# Mutating a nanobody against a MepB family protein

The target is a MepB family protein from Leuconostoc mesenteroides.

Target sequence: MAKKTPTKQGYFVVLWEKDDRGQNKPFDAYNSPELLVVCVIDNQQKGVFIFPKVLLVQQKILSSQQTQGKMAFRVYPDWVVELNKTAQRTQTWQKNYFVDLSTDQVDEDRFKRLLSKSNC

Starting nanobody, numbered sequentially along the chain: QVQLQESGGGLVQAGGSLRLSCTTSGLTFGIALGSWFRQAPGEEREFVGAIFEVFDRIDYADSVKGRFTISRDNAKNTFYLQMNSLKTEDTAVYYCAAGSLTPSSLNVISLYWGQGTQVTVSS

Backbone model:
Amino acid sequence: MAKKTPTKQGYFVVLWEKDDRGQNKPFDAYNSPELLVVCVIDNQQKGVFIFPKVLLVQQKILSSQQTQGKMAFRVYPDWVVELNKTAQRTQTWQKNYFVDLSTDQVDEDRFKRLLSKSNC
Amino acid sequence: QVQLQESGGGLVQAGGSLRLSCTTSGLTFGIALGSWFRQAPGEEREFVGAIFEVFDRIDYADSVKGRFTISRDNAKNTFYLQMNSLKTEDTAVYYCAAGSLTPSSLNVISLYWGQGTQVTVSS
């Protein structure tokens, strides 16, 4: 579950895991599917980001041959409001990859489209 | 190490049924997301359906809704694709993909792929 901190809005997402020897290992972008799925559950508010890995490389979140990726980043579901300018710009591009599952009013077409590889 | 193994593919006549299985190993917290994709010759890989454990939710592509059913058996680390009323258009290599939540990233899932199993529907 993504973490909410008292001094910053949005949810903190960790991009590393322990290896067989107990040491931190960044997620391996080269040996996993084309999608990274981020689940957010915050009491009655829940939803999912379905990110193409290409997008996260473009955003310098995942490593590429040219740049080091991050060990963590923040996600901003649509229900997070009153953001500063930088966070608002982040939420704006993330919005296209977010599906709110808090109620029965689900954008089913977006959900299916994000899970599908029908568009570049 | 994570391994996924599909089984249950084969040749079937139109109108028939098949059940595909995806058996997983190495997913520490079980199957948090299990999904099926398919690819016909000369086509892009397309989404078939997914079971999202975290949200108690199952989603299907429109082309298979009502004919295909996904289920999961956590005791066997396996999830299934029950395919009924098969059409020649369903002929494809079917791939499973699955992942679990990690202790460090309690909300992030990277999917691992199986090798694929051929389903051929004859007229």
């Amino acid at each position: 579950m993504a973490k909410k901190t008292p001094t910053k809005q949005g949810y903190f997402v960790v991009l590393w895991e322990k290896d067989d020897r107990g040491q931190n290992k960044p997620f391996d972008a080269y040996n996993s599917p084309e999608l990274l799925v981020v689940c957010v559950i915050d009491n009655q508010q829940k939803g999912v980001f379905i990110f193409p890995k290409v997008l996260l490389v473009q955003q310098k979140i995942l490593s590429s041959q040219q740049t080091q990726g991050k060990m963590a980043f923040r996600v901003y579901p649509d229900w997070v409001v009153e953001l500063n300018k930088t966070a608002q710009r982040t939420q704006t591009w993330q919005k296209n990859y977010f599906v709110d599952l808090s109620t029965d009013q689900v954008d089913e077409d977006r959900f299916k489209r994000l899970l599908s590889k029908s568009n570049c | 190490q994570v391994q996924l193994q599909e089984s249950g593919g084969g040749l079937v006549q139109a109108g028939g049924s098949l059940r595909l299985s995806c058996t997983t190993s190495g997913l520490t917290f079980g199957i948090a997301l299990g999904s099926w994709f398919r690819q016909a010759p000369g086509e892009e890989r397309e989404f078939v359906g997914a079971i999202f454990e975290v949200f108690d939710r199952i989603d299907y592509a429109d082309s298979v809704k009502g004919r295909f059913t996904i289920s999961r058996d956590n005791a066997k680390n396996t999830f299934y694709l029950q395919m009924n009323s098969l059409k020649t258009e369903d002929t494809a290599v079917y791939y499973c993909a699955a992942g679990s939540l990690t202790p460090s990233s309690l909300n992030v899932i990277s999917l691992y792929w199986g090798q694929g199993t051929q389903v051929t529907v004859s007229s």

Nothing here was measured: every structure and every effect on binding is a model's prediction.

## Trial 1: Thr102Ile and Asn107Gly

The Thr102Ile/Asn107Gly variant is predicted to engage the target about as strongly as the incumbent, the best design so far. In CDR3, Ile102 packs against target Phe27, which threonine only grazed. Gly107 keeps the backbone hydrogen bond with target Cys39 but loses asparagine's other contacts with Met1, Ala2 and Cys39. Gain and loss may cancel, and the starting design stays.

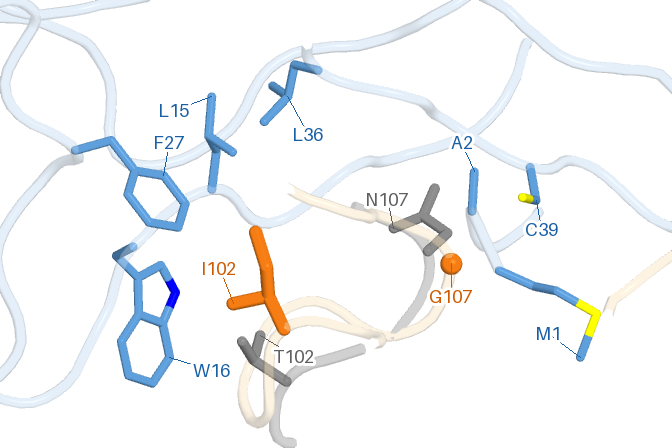
Thr102Ile and Asn107Gly near target Met1, Phe27 and Cys39, with old side chains gray, new ones orange and target residues blue. Only one of the repeated predictions is pictured each time, with dashes for its possible hydrogen bonds; the text follows the consensus of the predictions, so the two can differ.

## Trial 2: Ser104Asn and Tyr112His

The Ser104Asn/Tyr112His mutant is classed as affinity-neutral by the model. Asn104 rests on target Trp16 as serine did, and His112 gives up only a glancing touch on target Pro33. Little changes at the interface, and neither mutation is kept.

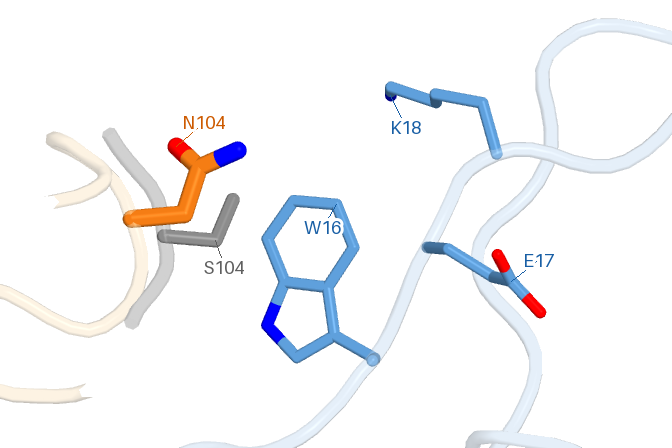
Ser104Asn beside target Trp16, Glu17 and Lys18.

## Trial 3: Leu101Pro and Asn107Gly

In the prediction, Leu101Pro with Asn107Gly appears neutral. Binder position 101 makes no lasting contact either way. Gly107 now only brushes the target around Cys39, and binder Phe55 leaves target Gly47. These losses seem tolerable, but the incumbent stays.

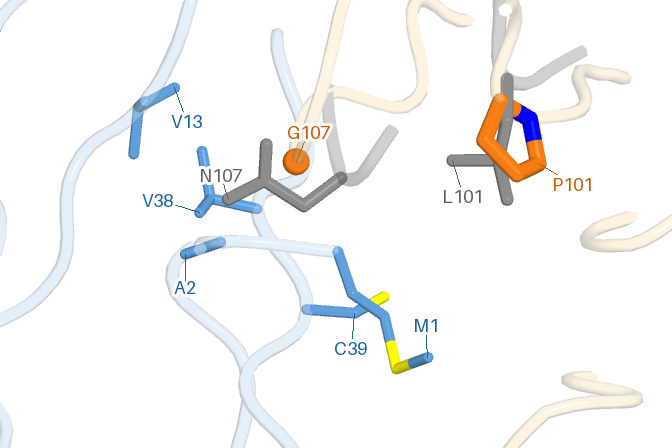
Leu101Pro and Asn107Gly, with target Met1, Ala2 and Cys39.

## Trial 4: Asp59Ala and Ser105Trp

The binder bearing Asp59Ala and Ser105Trp is predicted to underperform the incumbent. Ala59, in CDR2, still touches target Phe111 and removes a negative charge near target Glu108. Trp105 reaches target Trp16, but serine's hydrogen bond to the target Val14 backbone goes, as does binder Ser104's contact with Trp16. The bulky ring may disturb this stretch of CDR3.

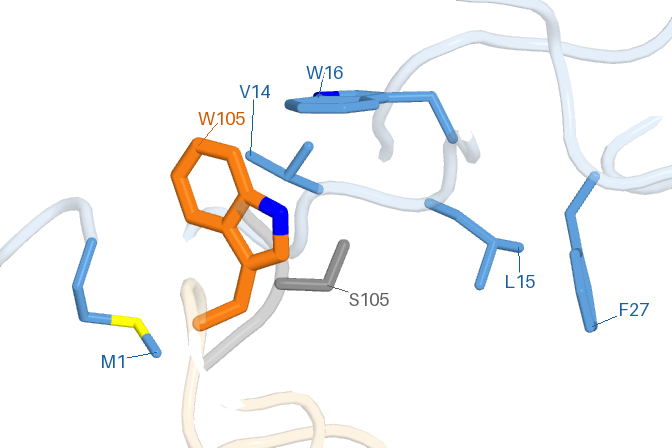
Ser105Trp near target Val14, Leu15 and Trp16.

## Trial 5: Asp59Ser and Ser104Gly

The Asp59Ser/Ser104Gly variant's computed affinity probably stays level with the incumbent's. Ser59 keeps the contact with target Phe111, while Gly104 trades packing on target Trp16 for a hydrogen bond from its backbone. Removing the like charge near target Glu108 brings no evident benefit in this pair, which is set aside.

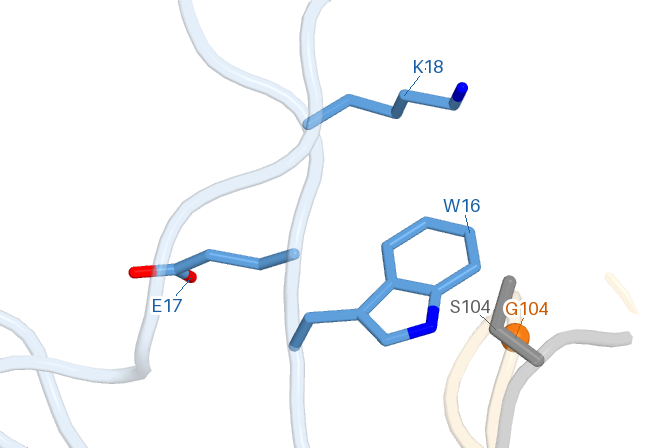
Ser104Gly beside target Trp16, Glu17 and Lys18.

## Trial 6: Val54Tyr and Phe55Glu

Predicted binding by the Val54Tyr/Phe55Glu variant trails the incumbent's by far, and no reliable pose emerges. In the incumbent, Val54 touches target Cys39, and Phe55 lies against target Cys39, Ile41, Lys46, Gly47, Val48 and Leu101. A carboxylate probably suits this largely nonpolar patch poorly, though the larger Tyr54 may also interfere.

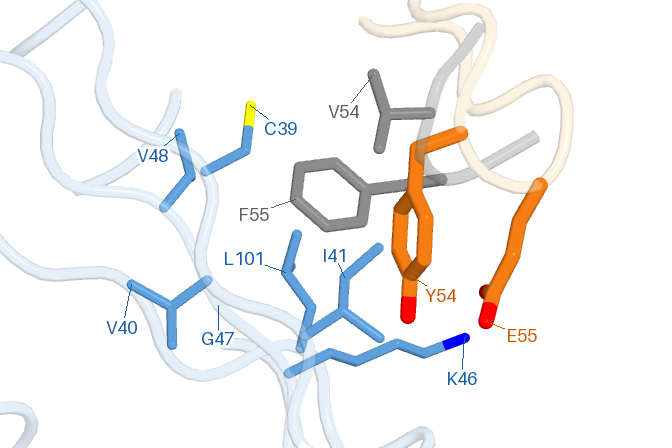
Val54Tyr and Phe55Glu laid onto the incumbent's pose, near target Cys39, Ile41, Val48 and Leu101.

## Trial 7: Arg57Lys and Val108His

The Arg57Lys/Val108His variant is expected to engage the target less strongly than the incumbent. Lys57 still touches target Leu101 but lacks arginine's salt bridge with target Glu108. His108 extends from target Leu36 to Phe27 and Val38. Placing a polar ring among these hydrophobic residues may cost more than the added contact returns.

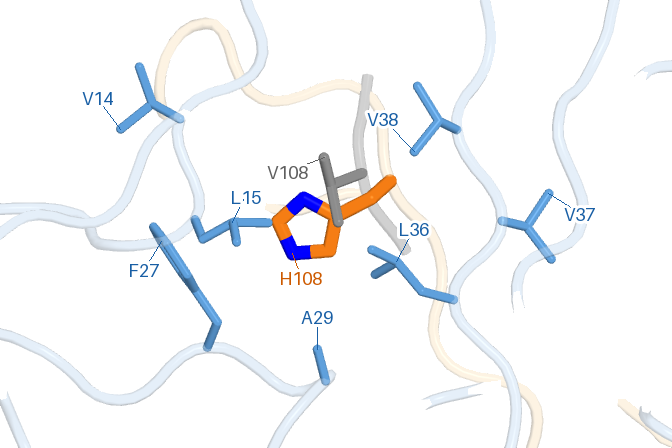
Val108His among target Phe27, Leu36 and Val38.

## Trial 8: Phe52Asp and Tyr112Arg

The model classes the Phe52Asp/Tyr112Arg mutant as affinity-reducing. Asp52 loses the aromatic contact with target Phe111, and binder Arg57 loses its salt bridge. Arg112 settles against target Pro33, which probably cannot make up for replacing a hydrophobic ring with a short, charged side chain.

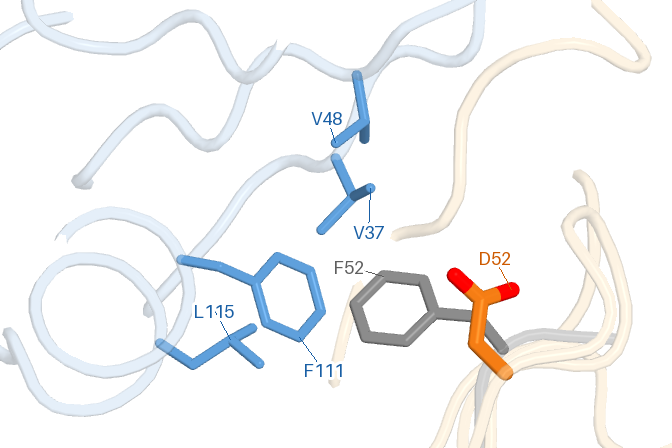
Phe52Asp near target Val37, Phe111 and Leu115.

## Trial 9: Thr102Tyr and Ser110His

Thr102Tyr with Ser110His appears neutral for modelled binding. Both replace small residues that scarcely reached the target: Tyr102 meets target Phe27, and His110 meets target Phe27, Pro33 and Leu36. Binder Arg57 again loses its salt bridge. The extra packing yields no net gain, so the incumbent stands.

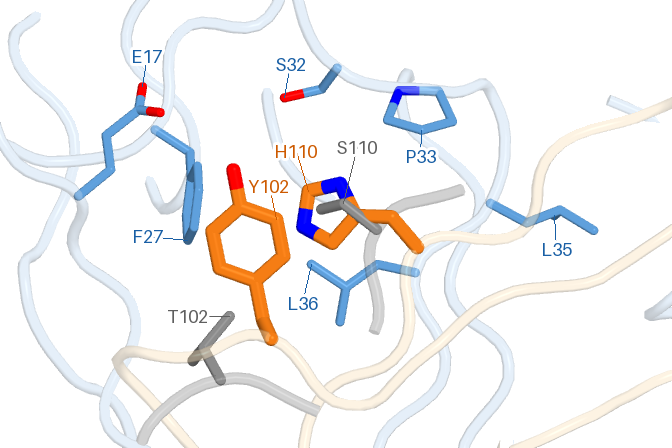
Thr102Tyr and Ser110His around target Phe27, Pro33 and Leu36.

## Trial 10: Phe52Tyr and Leu111Met

The binder bearing Phe52Tyr and Leu111Met performs like the incumbent in the prediction. Tyr52 shifts from target Phe111 to Leu101. Where leucine skimmed target Pro33, Met111 pairs its backbone with target Leu35 and packs against Leu35 and Val37. Both mutations conserve side-chain character, which may explain the tolerance; neither is kept.

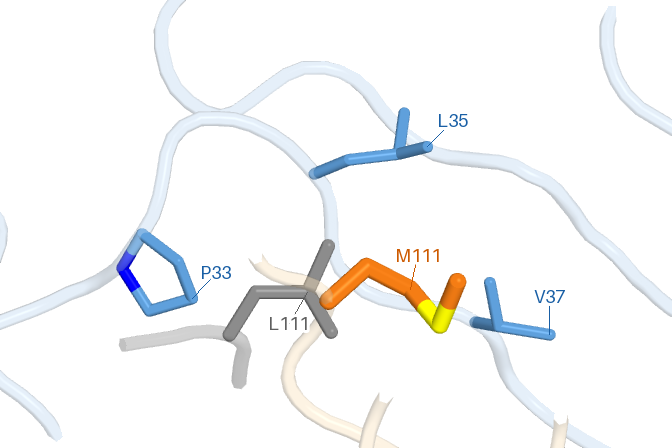
Leu111Met beside target Pro33, Leu35 and Val37.

## Trial 11: Pro103Arg and Leu106Asn

The Pro103Arg/Leu106Asn variant's predicted affinity probably rises above the incumbent's. Asn106 retains leucine's backbone pairing with target Met1 and adds a side-chain hydrogen bond to that residue's backbone. Position 103 makes no stable contact before or after, though removing proline could free the loop, so the credit cannot be divided. Binder Arg57's salt bridge disappears here too, suggesting it is dispensable. This variant becomes the incumbent.

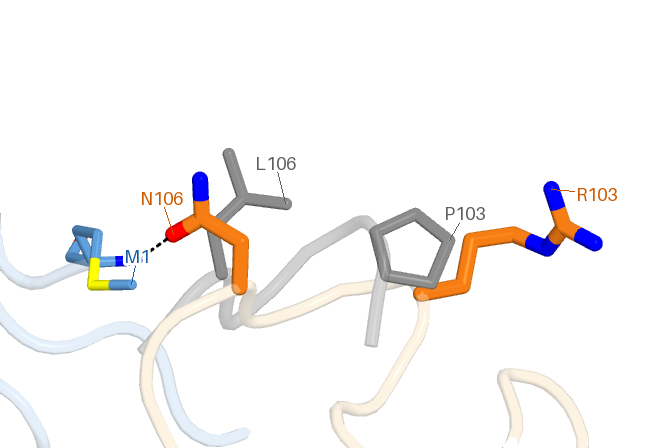
Pro103Arg and Leu106Asn, with target Met1.

## Trial 12: Ile109Asn and Leu111Tyr

Computed binding by the Ile109Asn/Leu111Tyr variant falls far short of the new incumbent's. Asn109 adds a hydrogen bond to the target Val37 backbone. Tyr111 reaches target Val37 and Leu115 but loses the backbone pairing with Leu35 that leucine makes in this incumbent. Binder Asn107 also loses its pairing with target Cys39, so the mutations may pull CDR3 away from the target's strand.

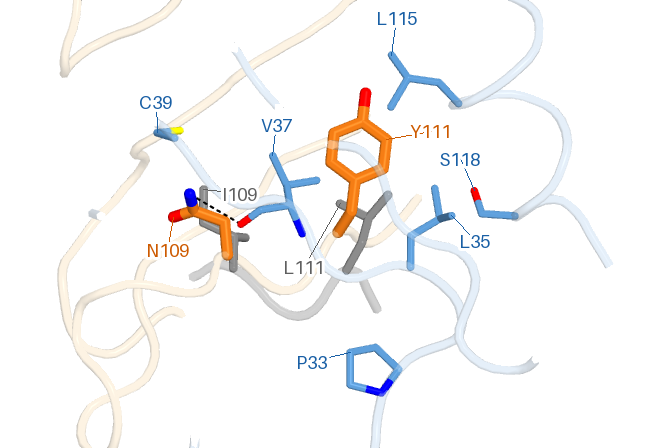
Ile109Asn and Leu111Tyr near target Leu35, Val37 and Leu115.

## Trial 13: Thr102Ile and Asn107Gly

The Thr102Ile/Asn107Gly variant is predicted to engage the target more strongly than the incumbent. Ile102 adds target Leu15 to threonine's contact with Phe27. Gly107 sheds asparagine's packing but keeps the backbone bond with target Cys39. Nearby, binder Ser104 and Asn106 gain backbone pairing with target Trp16 and Ala2, respectively, as if the loop seats more closely.

The same pair was neutral in trial 1, so its benefit seems to depend on Arg103, Asn106 or both. It is carried forward.

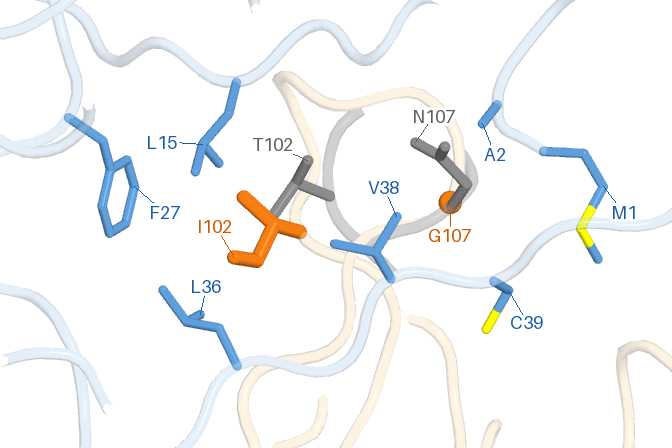
Thr102Ile and Asn107Gly near target Ala2, Leu15, Phe27 and Cys39.

## Trial 14: Glu53Trp and Ser110Pro

The Glu53Trp/Ser110Pro mutant is classed as strongly affinity-reducing by the model, which finds no dependable pose. Glu53 had no persistent target contact, while Ser110 lay against target Pro33. Proline restricts the backbone and could distort the pairing made by binder Ile109 and Leu111, although an effect of Trp53 cannot be excluded.

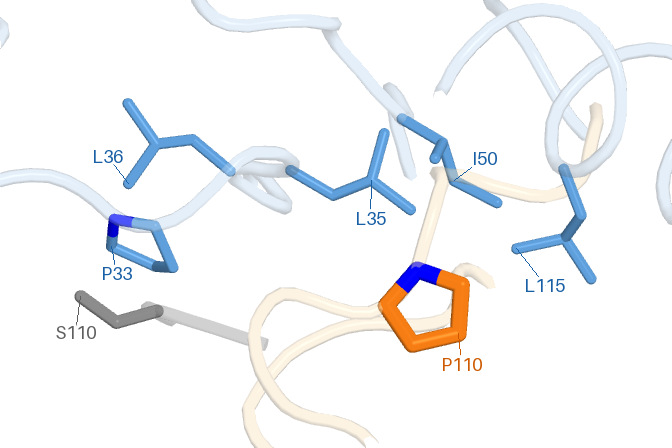
Ser110Pro laid onto the incumbent's pose, near target Pro33, Leu35 and Leu36.

## Trial 15: Ile102Thr and Asn106Pro

In the model, Ile102Thr with Asn106Pro appears to compromise binding. Thr102 loses touch with target Leu15 and Phe27. In the incumbent, Asn106 hydrogen-bonds to the target backbone at Met1, Ala2, Phe12 and Val14. Proline, with neither a backbone NH nor a side-chain amide, only grazes the target's first residues. Both losses plausibly contribute.

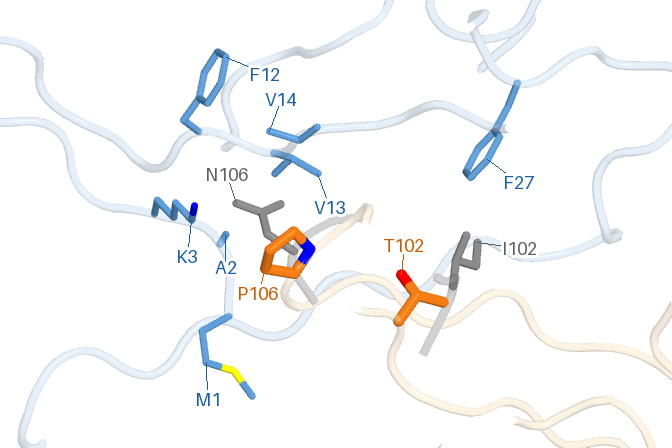
Ile102Thr and Asn106Pro near target Met1, Phe12, Val14 and Phe27.

## Trial 16: Asp59Gly and Gly107Ser

The binder bearing Asp59Gly and Gly107Ser is predicted to underperform the incumbent by a wide margin. Gly59 loses aspartate's contact with target Val106, and binder Phe52 leaves target Leu101. Ser107 keeps the Cys39 backbone bond and touches target Met1 and Ala2, much as asparagine once did. Glycine may loosen CDR2, but the contacts do not explain so large a drop.

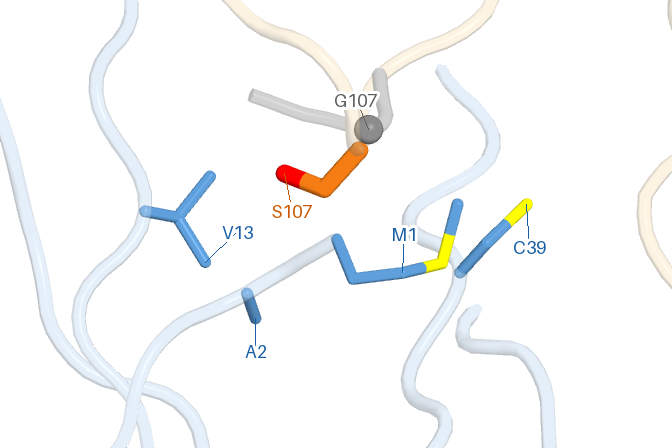
Gly107Ser beside target Met1, Ala2 and Cys39.

## Trial 17: Asp59Gly and Leu111Ala

The Asp59Gly/Leu111Ala variant's modelled affinity probably sinks far below the incumbent's. Gly59 again leaves target Val106. Ala111 loses both the backbone pairing with target Leu35 and firm packing on Leu35 and Val37, and the whole pose shifts. Leucine may be an anchor, but Asp59Gly also accompanied the previous large drop.

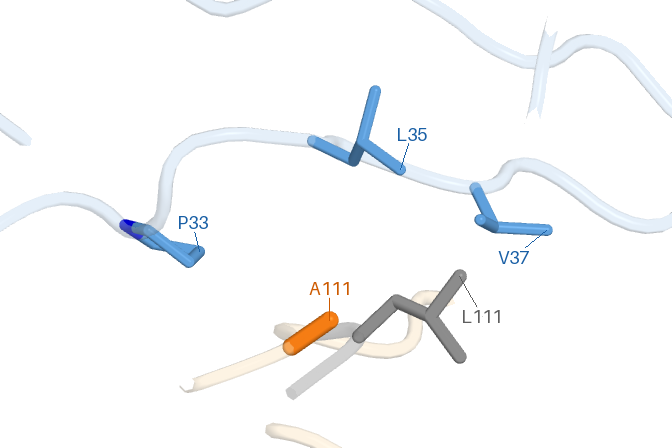
Leu111Ala near target Pro33, Leu35 and Val37.

## Trial 18: Val108Ala and Leu111Val

Expected binding by the Val108Ala/Leu111Val variant lags far behind the incumbent's. Ala108 keeps target Leu36 but loses Leu15. Val111 keeps its backbone pairing and packing with target Leu35 but no longer reaches Val37. Backbone bonding there apparently cannot compensate when both hydrophobic side chains shrink.

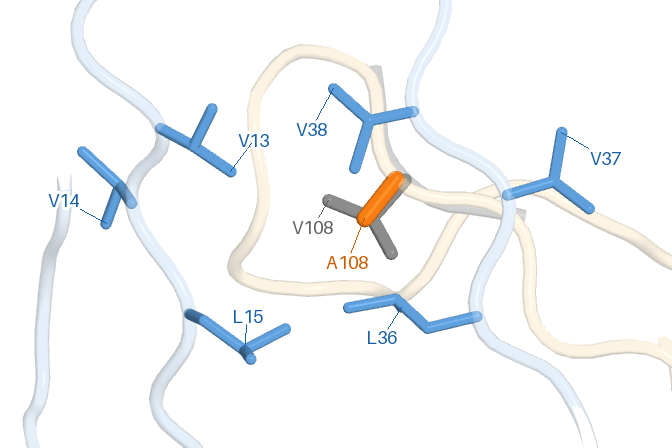
Val108Ala and Leu111Val near target Leu15, Leu36 and Val37.

## The final design

The best design is that of trial 13, carrying Thr102Ile, Pro103Arg, Leu106Asn and Asn107Gly. It is predicted to bind far better than the starting nanobody, with a confidently modelled interface.

Final sequence: QVQLQESGGGLVQAGGSLRLSCTTSGLTFGIALGSWFRQAPGEEREFVGAIFEVFDRIDYADSVKGRFTISRDNAKNTFYLQMNSLKTEDTAVYYCAAGSLIRSSNGVISLYWGQGTQVTVSS

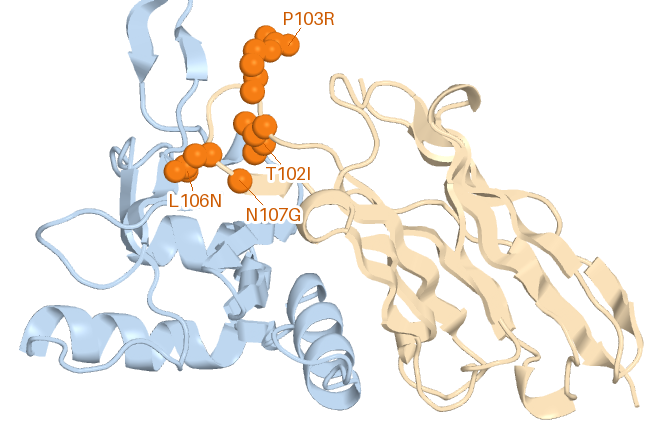
The final complex, with the target pale blue, the binder pale orange and the side chains that differ from the start as orange spheres.

## What this target wants from a binder

The predictions favor a CDR3 that pairs its backbone with a target strand: binder Gly107 with Cys39, Ile109 with Val37 and Leu111 with Leu35. They favor an amide at binder position 106 to bond with the target backbone at Met1, Phe12 and Val14, together with Ile102 against target Leu15 and Phe27 and glycine at 107. Binder positions 108, 109 and 111 seem to need aliphatic side chains, with leucine or methionine length at 111.

In CDR2, the predictions favor aromatic rings at 52, facing target Leu101 and Phe111, and at 55, facing the patch around target Ile41 and Val48. The salt bridge from binder Arg57 appears optional.

Since mutations came in pairs, the cautions are inferences. The predictions argue against acidic residues at binder positions 52 and 55, glycine at 59, tryptophan at 105, proline at 106 or 110, and smaller or more polar side chains at 108, 109 and 111.